# A minibinder against bacterial flavoredoxin

Target, flavoredoxin: MANQNKVLWKPGTILAPVPVVMVTCSDLNGHDNIITVAWVGTVNSEPPMLSISIRRERYSFDLISNSKKFVVNIPDKTLVKATDICGVISGKNEDKFHLTGLSKGKSSSGGVPIILECPINIECDVHSEIDLGSHVMFIGKITGVQISEKYIDESNKFNIQKAQLLGFAHGSYYQLGKEVGSFGFSVKKR

Starting binder: MAEEMLKELERYRAIAERHIEAAKREMDENNINEPDYGDSPEMQEALHAFYRLERELEEKGLI

The binder met the site with a loop and the helix that followed it. The loop ran past the target's Thr13, Trp39 and His170 toward its Arg55 and Arg58, while the second helix lay across its Ile85, Val88, Ile89 and Leu99. All structures and changes in binding described here were computed, not measured.

## The second helix and the loop leading into it

The first round changed tyrosine 51 to isoleucine. The tyrosine had rested on the target's Ile85, Val88, Ile89 and Leu99. The predicted outcome was a loss of affinity. No reliable pose emerged, so new contacts could not be assigned, but a short, branched side chain probably could not span this hydrophobic patch.

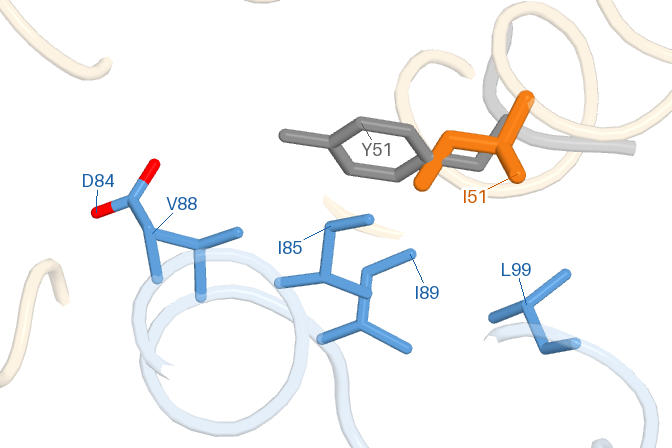
Tyrosine 51 to isoleucine near target Ile85, Val88, Ile89 and Leu99, with the old side chain gray, the new one orange and target residues blue. Each close-up shows one of several predicted models, with close polar atoms joined by dashes; a bond that most other predictions lack is treated as absent in the text.

Round two changed aspartate 36 to asparagine and histidine 48 to lysine. Asp36 had formed salt bridges with the target's Arg55 and Arg58; His48 had contacted its Ile89, Ser90 and Glu94. The new complex was predicted to be tighter, and it became the running best. Asn36 hydrogen-bonded to the backbone of the target's Thr36, and Lys48 to that of Ser90 and Lys92. Either substitution could have helped by pairing with exposed backbone.

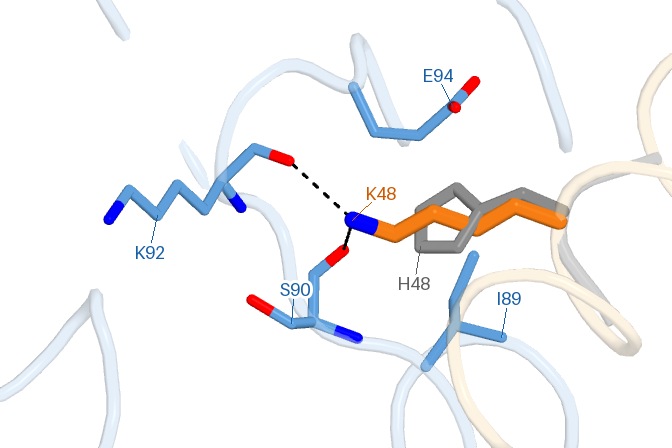
Histidine 48 to lysine, with target Ile89, Ser90, Lys92 and Glu94.

Round three changed leucine 47, which sat against the target's Val88 and Ile89, to phenylalanine. Against the running best, it likely lost on binding by a wide margin. The ring kept both partners, but the binder's Ile20 left Val88, suggesting that the added bulk disturbed neighboring packing.

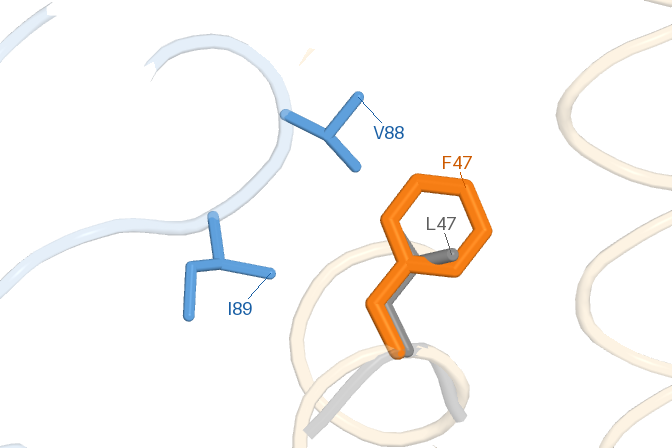
Leucine 47 to phenylalanine, with target Val88 and Ile89.

## The loop along Thr13 and Trp39

Round four changed isoleucine 32 to alanine, glutamate 34 to leucine and leucine 47 to lysine. On the target, Ile32 had grazed Thr13, Glu34 had engaged Trp39 and Arg55, and Leu47 had covered Val88 and Ile89. The resulting binder was predicted to grip much less firmly. Ala32 still grazed Thr13, Leu34 lost the salt bridge to Arg55, and Lys47 left Val88. Either loss could have contributed.

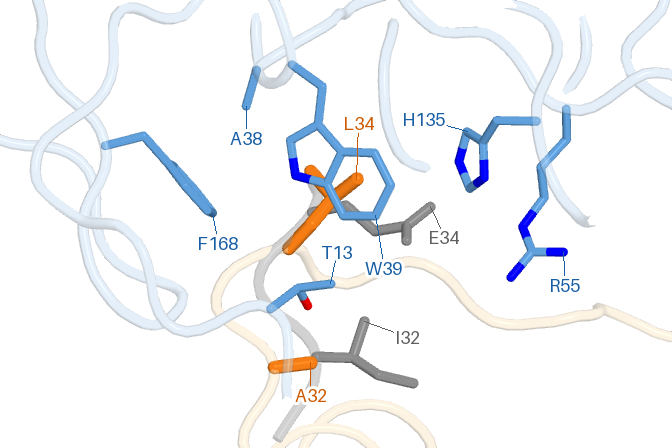
Glutamate 34 to leucine and isoleucine 32 to alanine, with target Thr13, Trp39 and Arg55.

Round five changed only isoleucine 32, at the edge of the target's Thr13, to valine. As modeled, this appeared to impair binding severely. Valine made little contact itself, but the binder's Asn31 lost its backbone hydrogen bonds with Thr13, so the cost may have come from a shift in the loop.

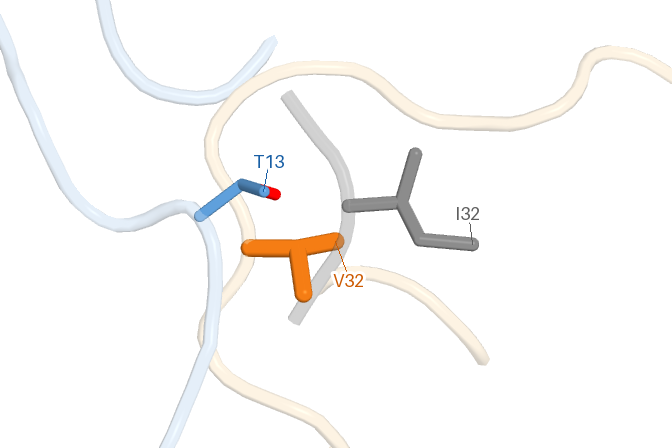
Isoleucine 32 to valine, beside target Thr13.

Round six changed isoleucine 20 to lysine, asparagine 33 to methionine and arginine 52 to histidine. Ile20 had touched the target's Val88, Asn33 had hydrogen-bonded to the backbone of its Leu15, His170 and Gly171, and Arg52 had paired with its Glu94. With these substitutions, the binder's hold was expected to loosen sharply. Lys20 found no stable partner, Met33 traded side-chain hydrogen bonds for packing, and His52 kept a hydrogen bond to Glu94 but no salt bridge. The blame could not be divided.

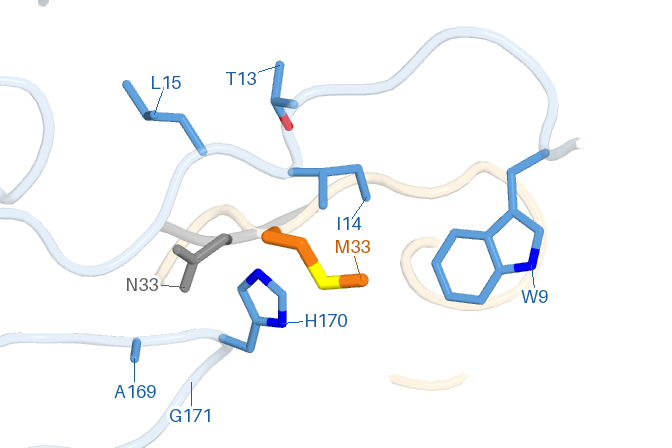
Asparagine 33 to methionine, with target Thr13, Ile14, Leu15, His170 and Gly171.

Round seven changed isoleucine 15 to valine, asparagine 31 to glycine and isoleucine 32 to valine. Ile15 had made no lasting target contact, Asn31 had met the target's Thr13 and Ile14, and Ile32 had brushed Thr13. The prediction was a gain of affinity, and all three entered the running best. Val15 stayed clear of the target, Gly31 kept a backbone hydrogen bond to Thr13, and Val32 remained peripheral. Since Val32 alone had fared badly, context mattered: perhaps glycine's flexibility let the loop accommodate it, though Val15 could also have contributed.

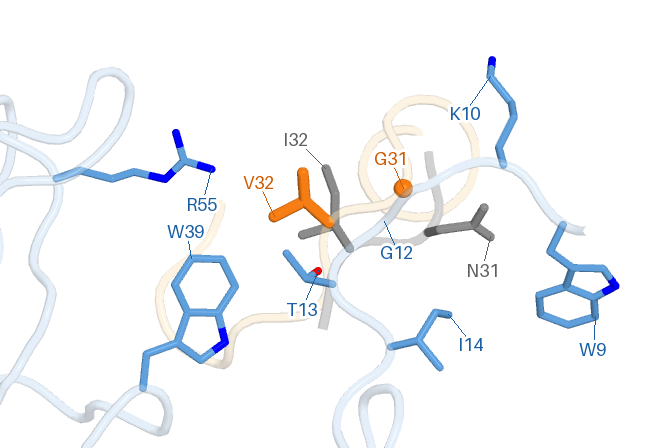
Asparagine 31 to glycine and isoleucine 32 to valine, with target Thr13, Ile14 and Trp39.

## The charged flanks of the site

Round eight changed glutamate 34 to aspartate, aspartate 39 to leucine and glutamate 58 to leucine. These acids had paired with the target's Arg55, Arg58 and Lys81, respectively. The complex was likely looser than with the running best. The salt bridges all disappeared, although Asp34 still touched the target's Trp39 and Leu39 leaned on Arg58. Aspartate kept the charge at position 34 but apparently lacked the reach.

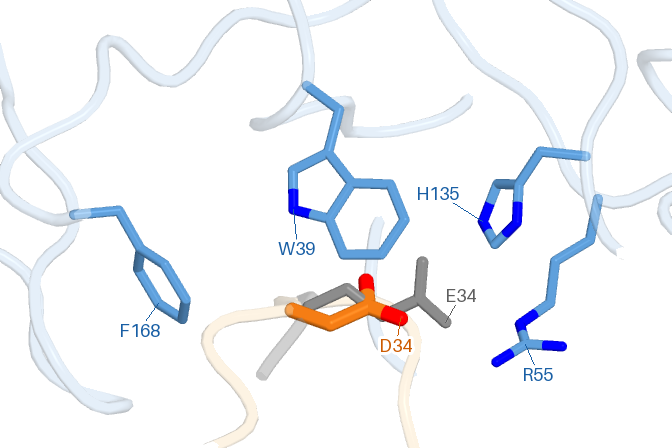
Glutamate 34 to aspartate, with target Trp39, Arg55 and His135.

Round nine changed asparagine 36 to lysine, glutamate 54 to arginine and glutamate 59 to aspartate. On the target, Asn36 had contacted Thr36, Arg58 and Gly87, Glu54 had paired with Lys81, and Glu59 had hydrogen-bonded to His98. This variant was predicted to lose heavily to the running best. Lys36 sat close to the target's Arg55, Arg54 gave up the salt bridge, and Asp59 scarcely reached His98. Adding positive charge to face basic residues was a plausible cause.

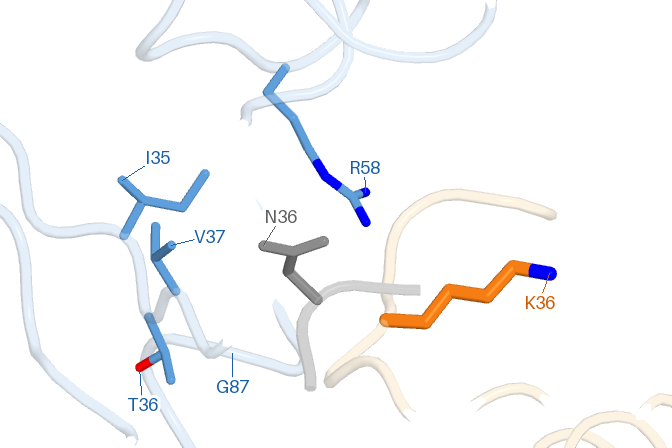
Asparagine 36 to lysine, with target Thr36, Arg58 and Gly87.

## The loop near Phe168 and His170

Round ten changed isoleucine 20 and valine 32 to phenylalanine. They had touched the target's Val88 and, lightly, Thr13. The modeled binder gripped far less firmly. Phe20 kept Val88, and Phe32 reached the target's Trp9, Ile14 and His170, but the binder's Gly31 and Asn33 lost hydrogen bonds. The new packing may have displaced the loop.

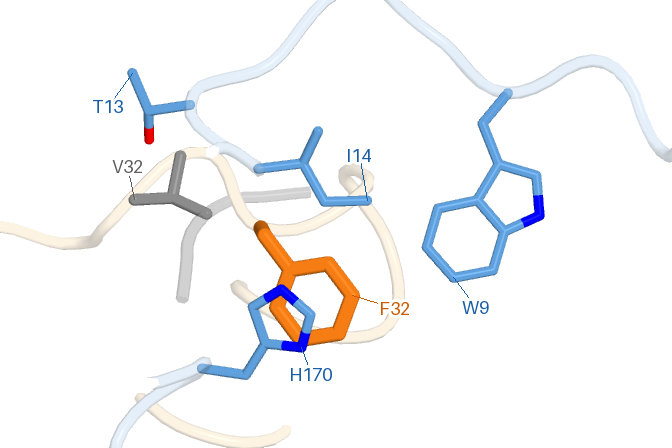
Valine 32 to phenylalanine near target Trp9, Thr13, Ile14 and His170, with the old binder laid onto the new pose.

Round eleven changed proline 35 to valine. The proline had nestled against the target's Thr36, Val37, Ala38 and Phe168. In the model, the substitution appeared to impair binding. Valine kept Thr36 and Phe168 and reached Gly87, but left Val37 and Ala38, and nearby hydrogen bonds were lost. Proline's ring had probably both fitted the surface and stiffened the loop.

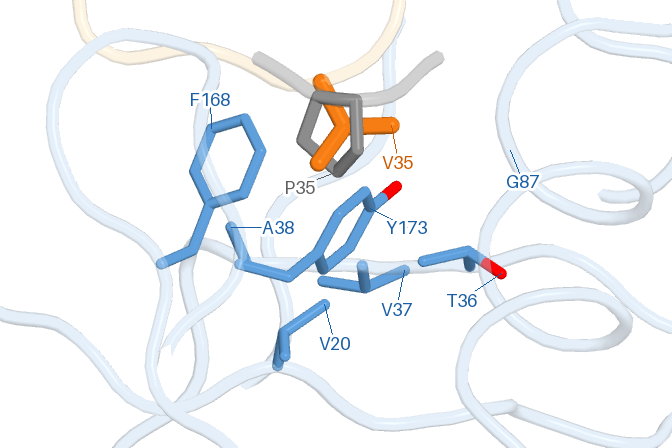
Proline 35 to valine, with target Thr36, Val37, Ala38, Gly87 and Phe168.

Round twelve changed asparagine 33 to serine. Asn33 had touched the target's His170 and hydrogen-bonded with its Trp39 and Gly171. With serine present, the hold was expected to loosen greatly. Ser33 kept His170 and bonded to the backbone of Thr13, while the binder's Glu34 lost the target's Arg55 and His135. The small side chain may have let the loop slip.

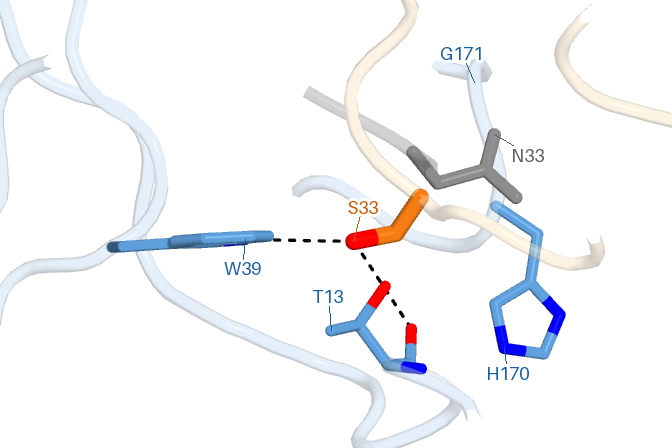
Asparagine 33 to serine, with target Thr13, Trp39, His170 and Gly171.

Round thirteen changed the same asparagine 33, with the same contacts, to phenylalanine. The predicted outcome was a gain of affinity, and Phe33 joined the running best. Its ring lay against the target's His170, its backbone bonded to Thr13 and Trp39, and the binder's Val32 now rested on Trp39. A flat, rigid ring may have seated the loop well. Hydrophobicity alone might not suffice, since methionine had fared poorly, albeit alongside other substitutions.

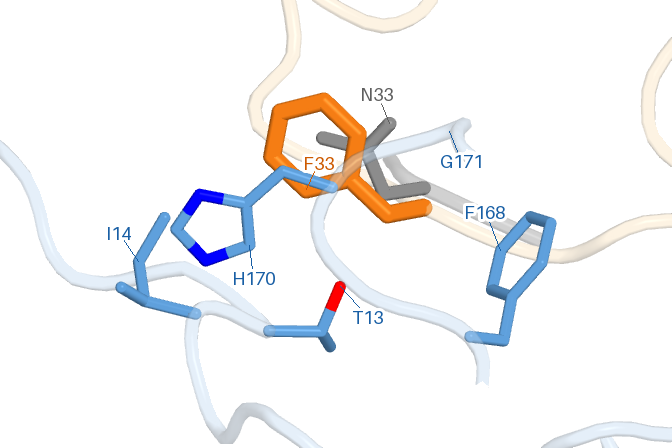
Asparagine 33 to phenylalanine, with target Thr13, Phe168, His170 and Gly171.

## Packing and polar contacts across the loop and helix

Round fourteen changed valine 32 to glutamate, leucine 47 to isoleucine and glutamate 54 to glutamine. Their target partners had been Trp39, the Val88 and Ile89 pair, and Lys81, respectively. The complex was likely looser than with the running best. Glu32 gained a salt bridge to the target's Arg55 but left Trp39, Ile47 left Val88, and Gln54 only grazed Lys81. The new charge pair apparently could not repay those losses.

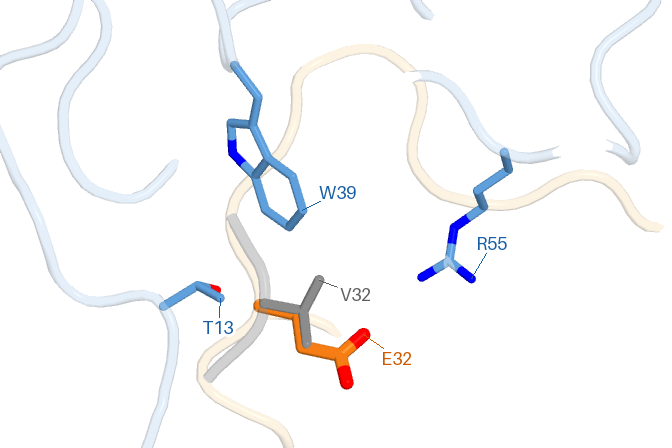
Valine 32 to glutamate, with target Thr13, Trp39 and Arg55.

Round fifteen changed phenylalanine 33 to aspartate and asparagine 36 to threonine. Phe33 had lain on the target's His170, and Asn36 had contacted its Ile35, Thr36, Arg58 and Gly87. Against the running best, the pair likely lost on binding by a large margin. Asp33 added hydrogen bonds to the backbone of His170 and Gly171, while Thr36 of the binder lost the target's Ile35 and Thr36. The contacts did not clearly explain so large a drop, though partly burying a charge may have been costly.

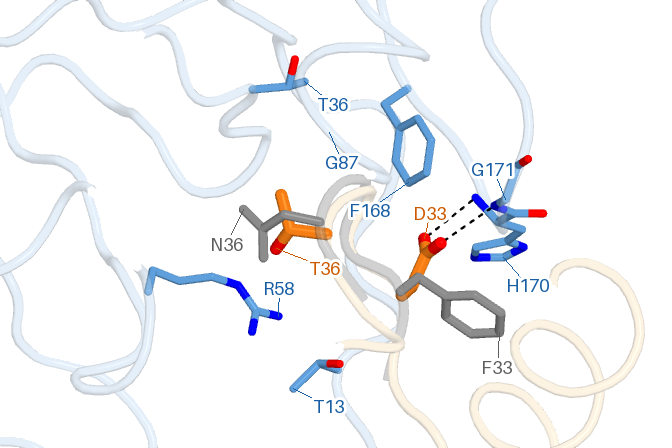
Phenylalanine 33 to aspartate and asparagine 36 to threonine, with target Thr36, Arg58, Gly87, His170 and Gly171.

Round sixteen changed glutamate 34 to leucine and glutamate 59 to phenylalanine. Glu34 had engaged the target's Trp39, Arg55 and His135, whereas Glu59 had only skimmed His98. The resulting binder was predicted to grip much less firmly. Leu34 merely brushed Thr13, Phe59 had no stable partner, and the binder's Gly31 lost its bonds to Thr13. Removing the acid at position 34 probably unmoored the loop, although that substitution was not isolated.

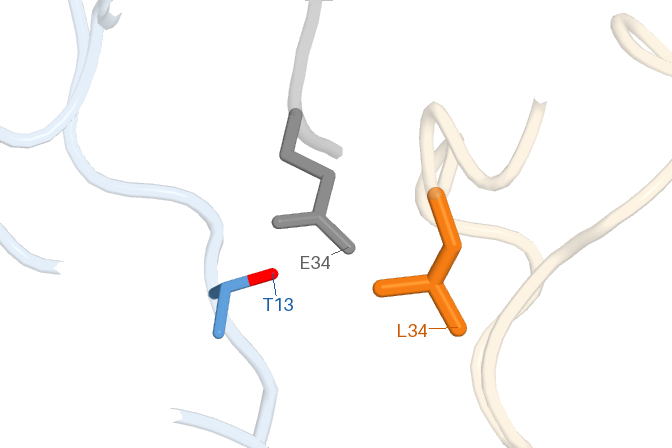
Glutamate 34 to leucine near target Thr13, with the old binder laid onto the new pose.

Round seventeen changed glycine 31 to glutamate, arginine 52 to methionine and arginine 55 to phenylalanine. On the target, Gly31 had bonded to Thr13, Arg52 to Asn93 and Glu94, and the binder's Arg55 to the backbone of His98. As modeled, the combination appeared to impair binding. Glu31 kept the Thr13 bonds and added contact with Lys10 and Ile14, but Met52 hardly touched the target and Phe55 only rested on His98. Losing the arginines' polar interactions may have outweighed the new packing.

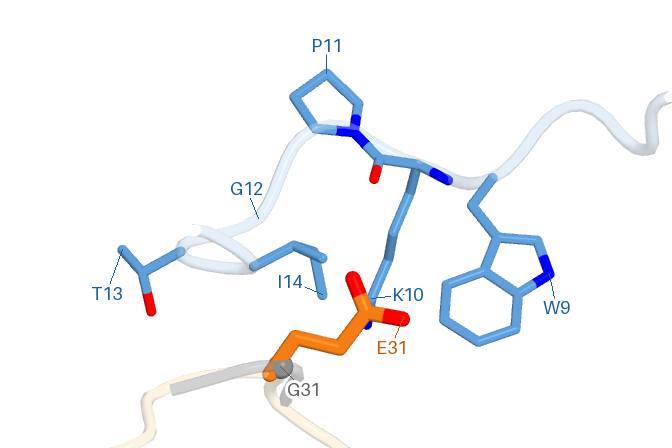
Glycine 31 to glutamate, with target Lys10, Thr13 and Ile14.

Round eighteen changed glutamate 34 to histidine and tyrosine 37 to glutamate. Glu34 had held the target's Trp39, Arg55 and His135, and Tyr37 had grazed its Arg55 and Arg58. With both substitutions, the hold was expected to loosen markedly. His34 only skimmed Thr13, Glu37 found no lasting partner, and the binder's Gly31 again lost Thr13. The resemblance to round sixteen pointed toward Glu34 as an anchor.

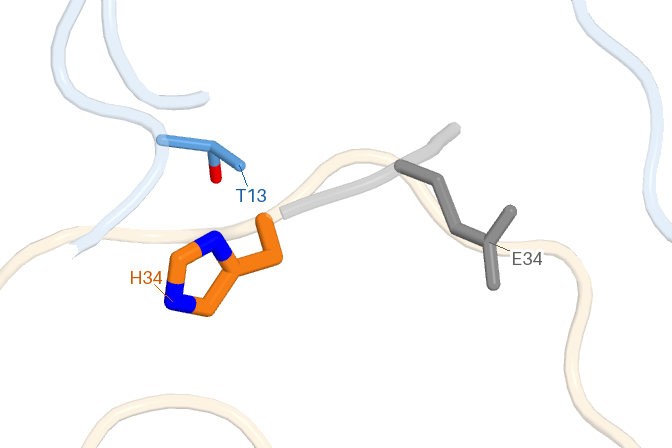
Glutamate 34 to histidine near target Thr13, with the old binder laid onto the new pose.

## The whole interface

The best design came from round thirteen and carried Val15, Gly31, Val32, Phe33, Asn36 and Lys48. Its interface was modeled with confidence, and it was predicted to bind far better than the starting binder.

Best design: MAEEMLKELERYRAVAERHIEAAKREMDENGVFEPNYGDSPEMQEALKAFYRLERELEEKGLI

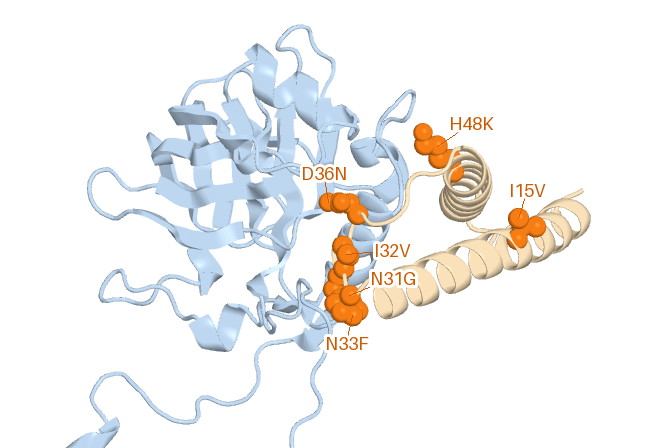
The whole final complex, with the target pale blue, the binder pale orange and side chains that differ from the start as orange spheres.

In the binder's loop, the predictions favored an aromatic ring at 33 against the target's His170, a long acid at 34 reaching its Arg55 and His135, and proline at 35 against its Ala38 and Phe168. Asparagine at 36, and glycine at 31 with valine at 32, were favored as parts of combinations.

On the second helix, they favored a large aromatic at 51 and leucine at 47 over the target's patch around Val88 and Ile89. The best design ringed this core with Lys48 and Arg55 bonding to target backbone, Arg52 facing the target's Glu94, and Glu54 and Glu58 facing its Lys81, though none was tested alone.

The predictions argued against shrinking positions 33 or 51, enlarging 47, replacing Pro35 or Glu34, and placing positive charge near the target's arginines. New contacts seldom helped when the loop's existing hydrogen bonds were lost with them.